The target is an ACT domain-containing protein from Chloroflexota, possibly one domain of a longer chain: MTATRRCLPEWTRRAPLQLRLLAPEFAVCRLDQHAAIPGWATAGPFYAITRTGRELSIVCPAEQVPQEVHCQRGWRCLEVDGPLDFSLIGVLASLTAPLAQAGVSVFALSTYDTDYLMVQISNLDRAITALAAAGHMVHPE
The binder is a 66-residue miniprotein, and its starting sequence is: MRFEVISVHKLKDEDGEEFWAILLREIKTGVYAAGPLPNNPTEWIKRVAPDGEATAEQLDALYASQ

Co-folded model of the target and the binder:
């Protein structure tokens, strides 16, 4: 990556983050808010389950999701290397701003240790390009 | 150091100005890299990376010519 002469905004002056592209294709699934968590939802290297007063939302590897389930397939996941200190400011913004500038829709998830960015497969190369151009490192799994 | 040329994309900078960017992957490590391209990226890629690969020296020469 060669240096640019443009002045960077304050949020881009943070140390570059390391991201890792997870191998699986993921699905984002919607079940009824009162549904039991299905057995297929808790397998694989990454899953996220969120229940609200309106839905049961499940993110997990797409290959394990039954065909009849209401879901959006075709997501890939970029894991931010952690652990990230809770006091850090602008970590997610430093990732999502270049994605937005590139026209890439993102589904973001945060955990105790770190953040995860879900992007559609059709946008994956564009997303990685935008993150790398912003100075972040993106590793294969 | 050698890179696989993955793709090119038209991106916007912070001022909203469009530019071409190339996505590269270092062959030895698999790590991704990106940088700006000059005008007419298709012709540049054909000339510089006809096999879909480029060296760091070839890429540096490109940016030195801008």
């Amino acid at each position: 990556m060669t240096a640019t002469r443009r002045c960077l905004p304050e949020w881009t002056r943070r140390a570059p983050l390391q991201l890792r592209l997870l191998a699986p294709e993921f699905a984002v699934c919607r079940l009824d808010q009162h549904a039991a968590i299905p057995g297929w939802a808790t397998a694989g290297p990454f899953y996220a389950i969120t229940r609200t007063g309106r839905e049961l939302s499940i993110v997990c590897p797409a290959e394990q999701v039954p065909q009849e389930v209401h879901c959006q397939r075709g997501w890939r996941c970029l894991e931010v290397d952690g652990p990230l200190d809770f006091s850090l400011i602008g970590v997610l913004a430093s990732l999502t701003a270049p994605l937005a500038q590139a026209g890439v829709s993102v589904f973001a998830l945060s955990t105790y240790d770190t953040d995860y960015l879900m992007v559609q497969i059709s946008n994956l190369d564009r997303a990685i390009t935008a993150l790398a151009a912003a100075g972040h490192m993106v590793h294969p799994e | 150091m050698r890179f696989e040329v993955i793709s090119v994309h038209k991106l916007k900078d912070e001022d909203g100005e469009e530019f071409w960017a190339i996505l590269l992957r270092e062959i030895k490590t698999g790590v991704y890299a990106a940088g700006p391209l000059p005008n007419n990226p298709t012709e540049w890629i054909k000339r510089v990376a006809p096999d879909g690969e480029a060296t760091a020296e070839q890429l540096d020469a490109l940016y030195a010519s801008q």

The site lies mostly on target helices, at Q101, A102 and the stretch from D125 to A133. A strand adds L21, M137, V138 and H139, and P140 sits in a loop. It is a mixed surface: charge at D125 and R126, a small polar residue at T129, and greasy patches at the alanines, I128 and V138.

The starting binder meets it mainly through two strands and part of a third. On strand 1, H9 lies against D125, R126 and T129, the backbone of K10 hydrogen-bonds to R126, and L11 covers A102, T129 and A130. On strand 2, L23 rests on D125, I128 and T129. On strand 3, Y32 covers I128 and V138 and pairs backbone to backbone with V138. In the loop that follows, A34 sits against A132 and A133.

Everything here, structures and rankings alike, is computed by a model that judges the interface; nothing has been measured. Each round edits the best design so far, called the reference.

What happens with F19Y + A64G? F19, on strand 2, has no lasting contact with the target, and neither does A64, out on the second helix. The pair ranks higher, so both edits are carried forward. Y19 now rests on the target's A133, while G64 still touches nothing there. The new aromatic contact may help, but the round doesn't separate the two edits.

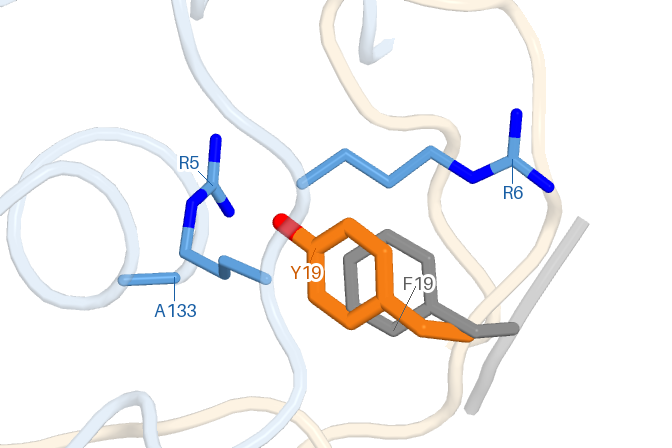
F19Y on the binder, old side chain gray and new one orange, with target residues R5, R6 and A133 in blue. In every panel, a dashed line is a polar contact in that particular model; some don't hold up in repeat predictions, and the text doesn't count them.

Can the edge of the site take more bulk, with V31F + A34L? V31, on strand 3, lies against the target's H139, and A34 now contacts T129. The pair ranks far lower, and the reference stays. The model can no longer place the binder with confidence, so no new contacts can be read. Two larger side chains may crowd this edge, though either could be the cause.

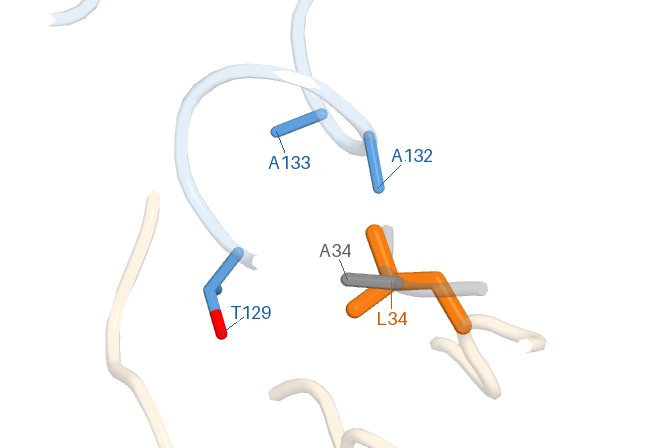
A34L on the binder, beside target residues T129, A132 and A133.

What about Y19S + A34I? Y19 covers A133 of the target, and A34 sits on T129. This pair also ranks far lower and is dropped. Again the predicted pose falls apart. Serine gives up the aromatic ring while isoleucine adds bulk at 34, and the result can't be pinned on either one.

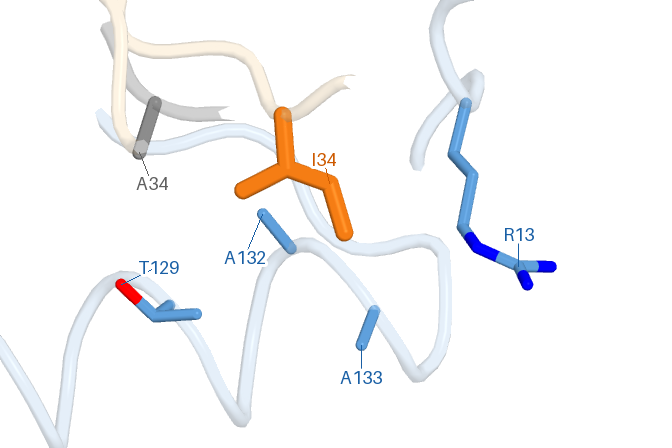
A34I on the binder, beside target residues R13, T129, A132 and A133.

Does the charge at position 13 matter? D13R changes a strand 1 residue that lightly touches the target's R6 and Q101. It ranks lower, and D13 remains. R13 keeps only a light touch on Q101, and the binder shifts in its pose. A likely reason is charge: aspartate suits a neighborhood containing R6, whereas arginine is repelled by it.

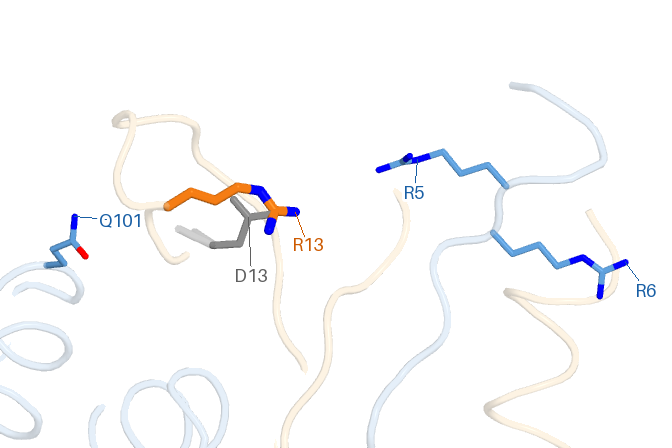
D13R on the binder, beside target residues R5, R6 and Q101.

How does I6N + E14F fare? I6, on strand 1, only grazes the target's D125. E14, in a loop, lies against P9 and hydrogen-bonds to Q101 through its backbone. The pair ranks lower and is not kept. N6 gains a hydrogen bond to D125, and the backbone of D13 gains one to Q101, but F14 has just a slight touch on Q101. The new hydrogen bonds evidently don't make up for whatever is lost, and the edits can't be judged apart.

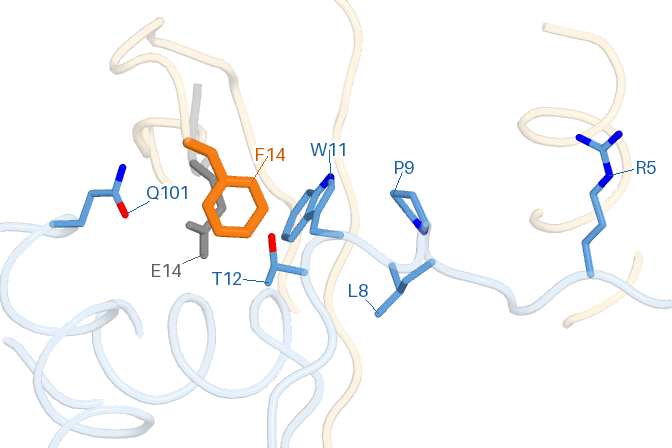
E14F on the binder, beside target residues R5, L8, P9, W11, T12 and Q101.

What if a central side chain is trimmed, with L11A? L11 covers A102, R126, T129 and A130 of the target from strand 1. The edit ranks far lower, so the leucine stays. No trustworthy pose remains. This is a single edit, and the probable reason is size: alanine is too small to fill the greasy contact that leucine makes.

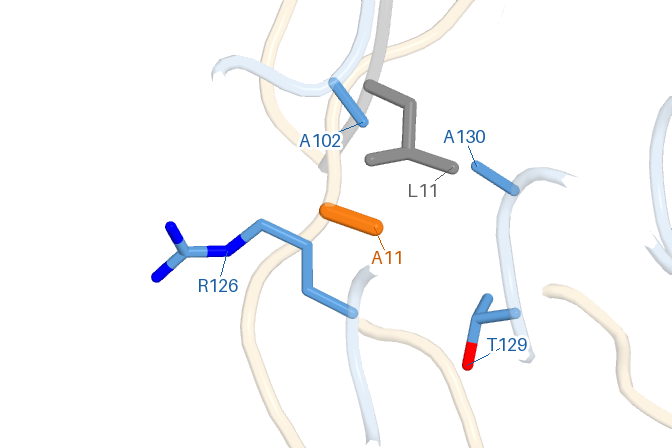
L11A on the binder, beside target residues A102, R126, T129 and A130.

Does D13R do any better alongside E14L? The old D13 brushes R6 and Q101; the old E14 rests on P9, with its backbone hydrogen-bonded to Q101. The pair ranks lower, and the reference holds. Both new residues only skim Q101, and the pose moves. D13R alone also ranks lower, so the unfavorable charge near R6 may explain much of this; what E14L adds is unknown.

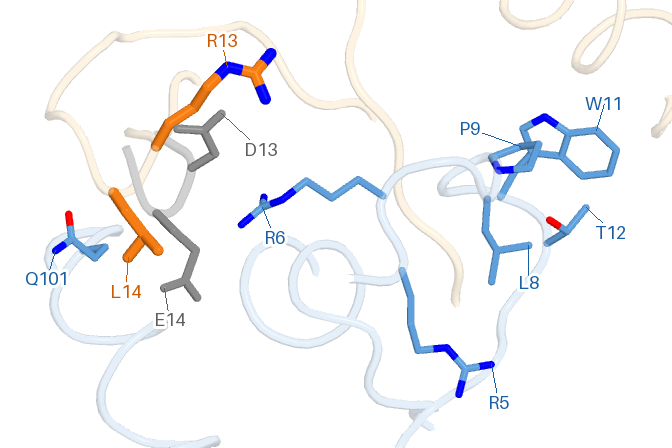
D13R and E14L on the binder, beside target residues R5, R6, L8, P9, W11, T12 and Q101.

Can a larger aromatic replace the histidine, with H9Y? H9 lies against the target's D125, R126 and T129. The edit ranks far lower, and H9 is kept. Yet Y9 reaches the same three residues, so the contacts don't explain the drop.

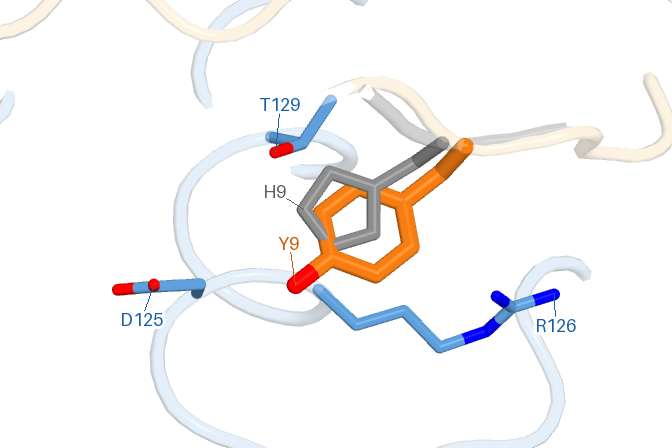
H9Y on the binder, beside target residues D125, R126 and T129.

Is any greasy side chain good enough at position 11? L11M keeps the character of a residue that touches A102, R126, T129 and A130, but changes its shape. It ranks lower, though not as steeply as L11A, and is set aside. M11 loses A102 and the pose shifts. S7 and H9 gain hydrogen bonds, to D125 and T129, while K10 loses its backbone bond to R126 and L23 loses T129. Methionine's longer, more flexible chain probably fits less well.

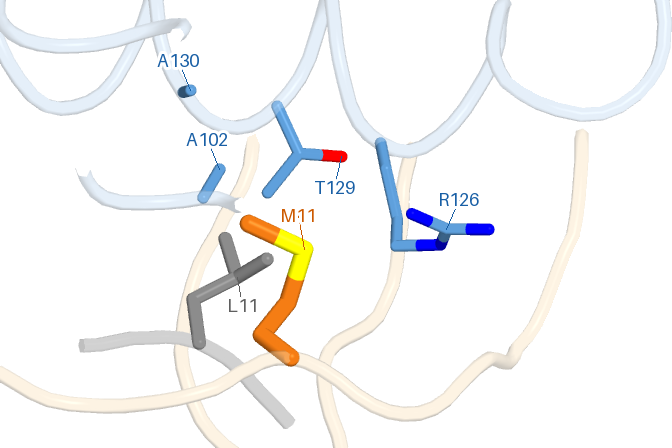
L11M on the binder, beside target residues A102, R126, T129 and A130.

Can a glycine near the edge take one extra carbon? G30A alters a strand 3 residue that just grazes the target's P140. It ranks far lower, and the glycine stays. The predicted placement is lost. Glycine is the smallest and most flexible residue, so even a methyl group may be unwelcome here, but the contacts don't show why.

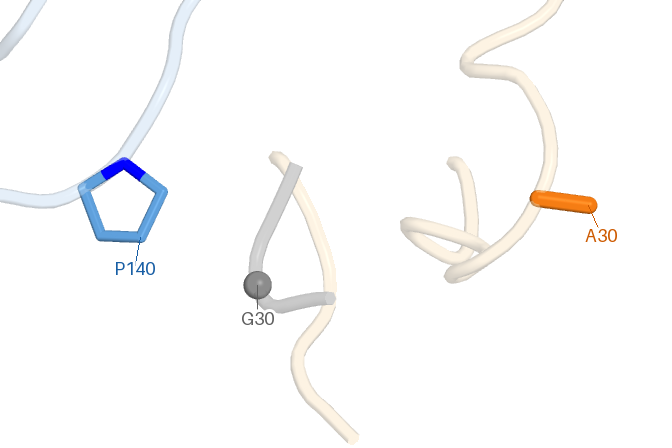
G30A on the binder, with the variant laid onto the earlier design's pose, beside target residue P140.

What does a small polar residue do at position 6? I6T replaces the isoleucine that lightly touches D125. It ranks lower and is not adopted. T6 has the same faint contact. Since I6N + E14F also ranks lower, a greasy residue may suit this position better than a polar one, though the contacts alone don't show it.

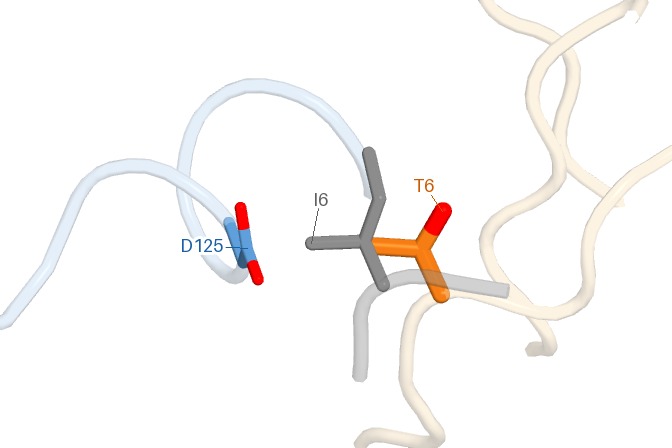
I6T on the binder, beside target residue D125.

How sensitive is the loop to E14D + D15R? E14 contacts P9 and hydrogen-bonds to Q101 through its backbone; D15 has no lasting target contact. The pair ranks level with the reference, which doesn't change. D14 only brushes P9 and Q101, and R15 still touches nothing. The loop seems to tolerate this pair, perhaps because position 14 keeps its negative charge.

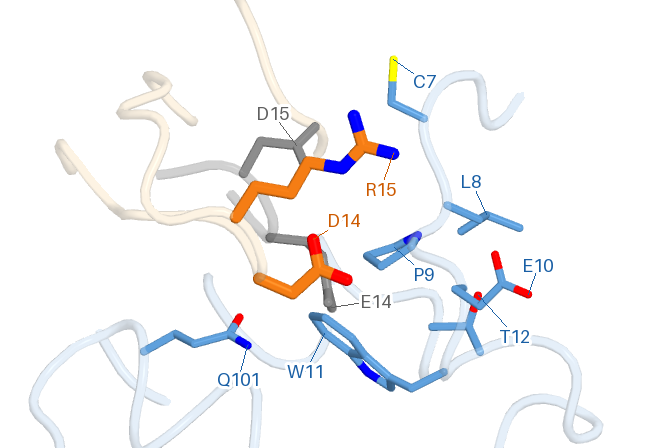
E14D and D15R on the binder, beside target residues C7, L8, P9, E10, W11, T12 and Q101.

Does position 19 need its hydroxyl? K12D + Y19F tests that, with a charge swap on strand 1 alongside. K12 lightly touches Q101, and Y19 covers A133. The pair ranks about level, so the reference keeps K12 and Y19. D12 still skims Q101 and F19 still covers A133, although the pose shifts. The aromatic ring may matter more than the hydroxyl, but K12D could be masking a difference.

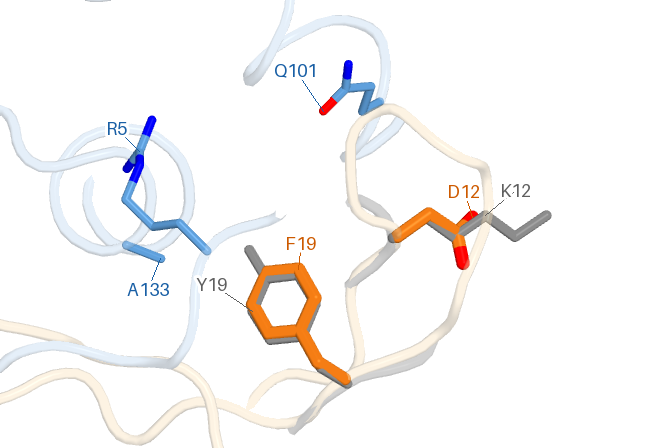
K12D and Y19F on the binder, beside target residues R5, Q101 and A133.

What does charge do in E17K + A34E? E17, on strand 2, is lightly in touch with the target's R6, and A34 sits on T129. The pair ranks far lower and goes no further. The model finds no dependable pose. Lysine would face R6 with like charge, and glutamate brings both bulk and charge to position 34; either might be at fault.

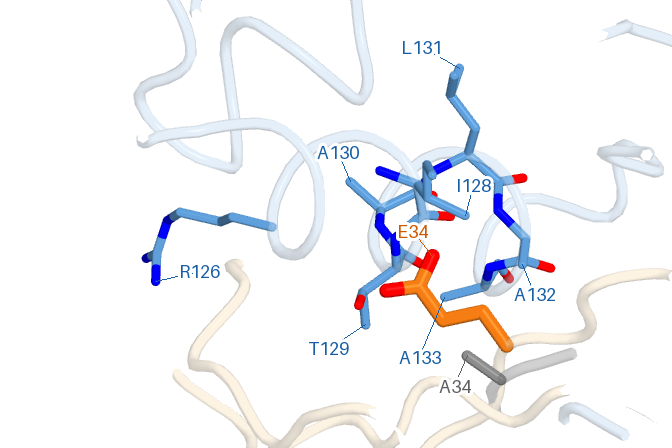
A34E on the binder, with the variant laid onto the earlier design's pose, beside target residues R126, I128, T129, A130, L131, A132 and A133.

What about two gentle changes, A33S + N40D? A33, at the end of strand 3, lightly touches the target's A132, and N40, in a loop, touches nothing. The pair ranks higher, and both edits join the reference. S33 has the same light contact and D40 still has none, while the pose shifts a little way from before. The contacts don't explain the gain, and the edits can't be credited separately.

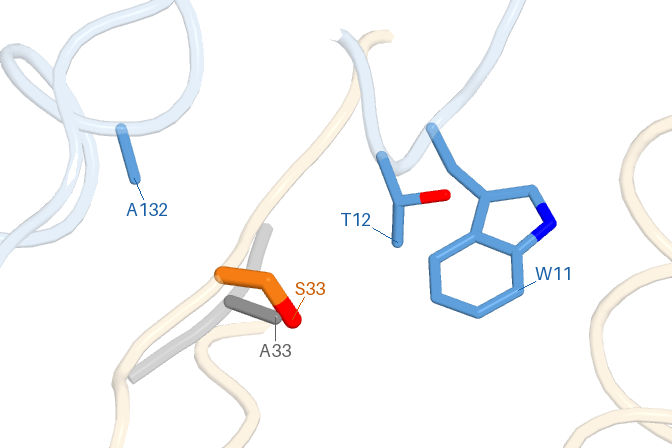
A33S on the binder, beside target residues W11, T12 and A132.

Can the loop glycine next to A34 be replaced? G35N removes a residue that just grazes the target's W11. It ranks higher and becomes part of the reference. N35 itself has no lasting contact, but the pose shifts and the neighboring P36 now rests on A133. Asparagine is less flexible than glycine, so it may help by settling the loop rather than by touching the target.

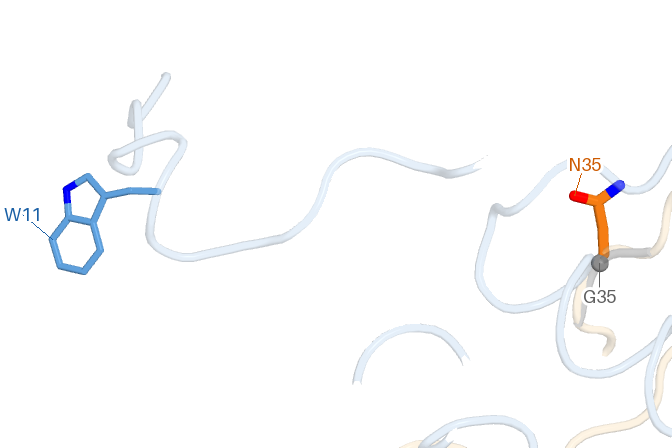
G35N on the binder, beside target residue W11.

What if two greasy contacts change together, in L11E + L23G? L11 covers A102, R126, T129 and A130, and L23 covers D125, I128 and T129. The pair ranks far lower, and both leucines stay. No reliable pose survives. One edit puts charge where a greasy side chain sat, and the other removes a side chain entirely; their shares can't be separated.

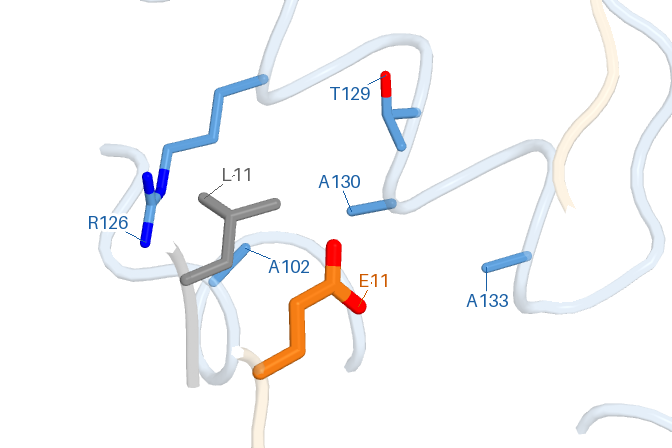
L11E on the binder, beside target residues A102, R126, T129, A130 and A133.

Can a smaller greasy residue stand in for the tyrosine, with Y32L? Y32 covers I128 and V138 and pairs backbone to backbone with V138. The edit ranks far lower, and Y32 is kept. L32 holds all of those contacts, but L23 loses T129. Greasiness alone seems not to be enough, and the missing aromatic ring is a plausible reason.

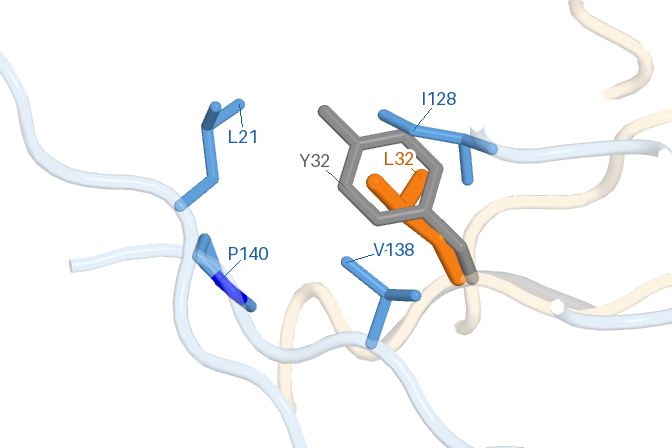
Y32L on the binder, beside target residues L21, I128, V138 and P140.

The overall best is therefore the reference reached with G35N, which carries F19Y, A64G, A33S, N40D and G35N and ranks far higher than the start: MRFEVISVHKLKDEDGEEYWAILLREIKTGVYSANPLPNDPTEWIKRVAPDGEATAEQLDALYGSQ

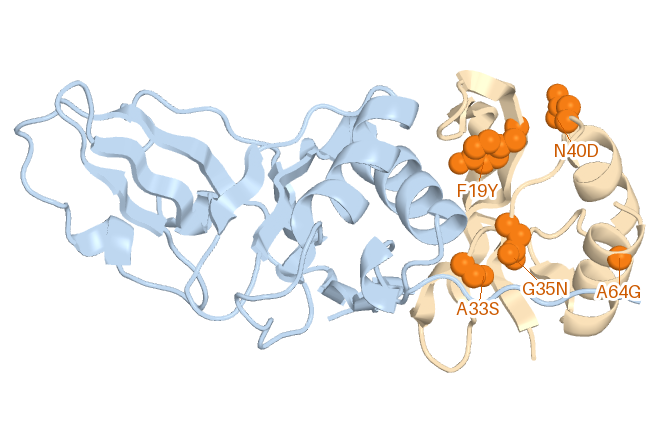
The whole final complex, target pale blue and binder pale orange, with the side chains that differ from the start as orange spheres.

What does this target want from a binder? The predictions favor a greasy core on strand 1, with leucine at 11: alanine and methionine both rank lower there, and glutamate fails in a pair. L23 looks like its partner across I128 and T129, though it is tested only together with L11. Histidine is favored at 9 and tyrosine at 32, where substitutes keep the same direct contacts and still rank far lower, so touching the right residues isn't sufficient.

Around that core, an aromatic at 19 is favored for covering A133, with tyrosine and phenylalanine not clearly separated. Isoleucine is favored over threonine at 6, and aspartate over arginine at 13, near the target's R6. The predictions also favor keeping glycine at 30 and the small alanine at 34; leucine, isoleucine and glutamate at 34 all rank far lower, but always with a second edit. Asparagine at 35 is favored over glycine, seemingly through the loop's shape. The things to avoid are a trimmed or charged residue at the core, added positive charge near R6, and extra bulk at the tight edge around 30 and 34.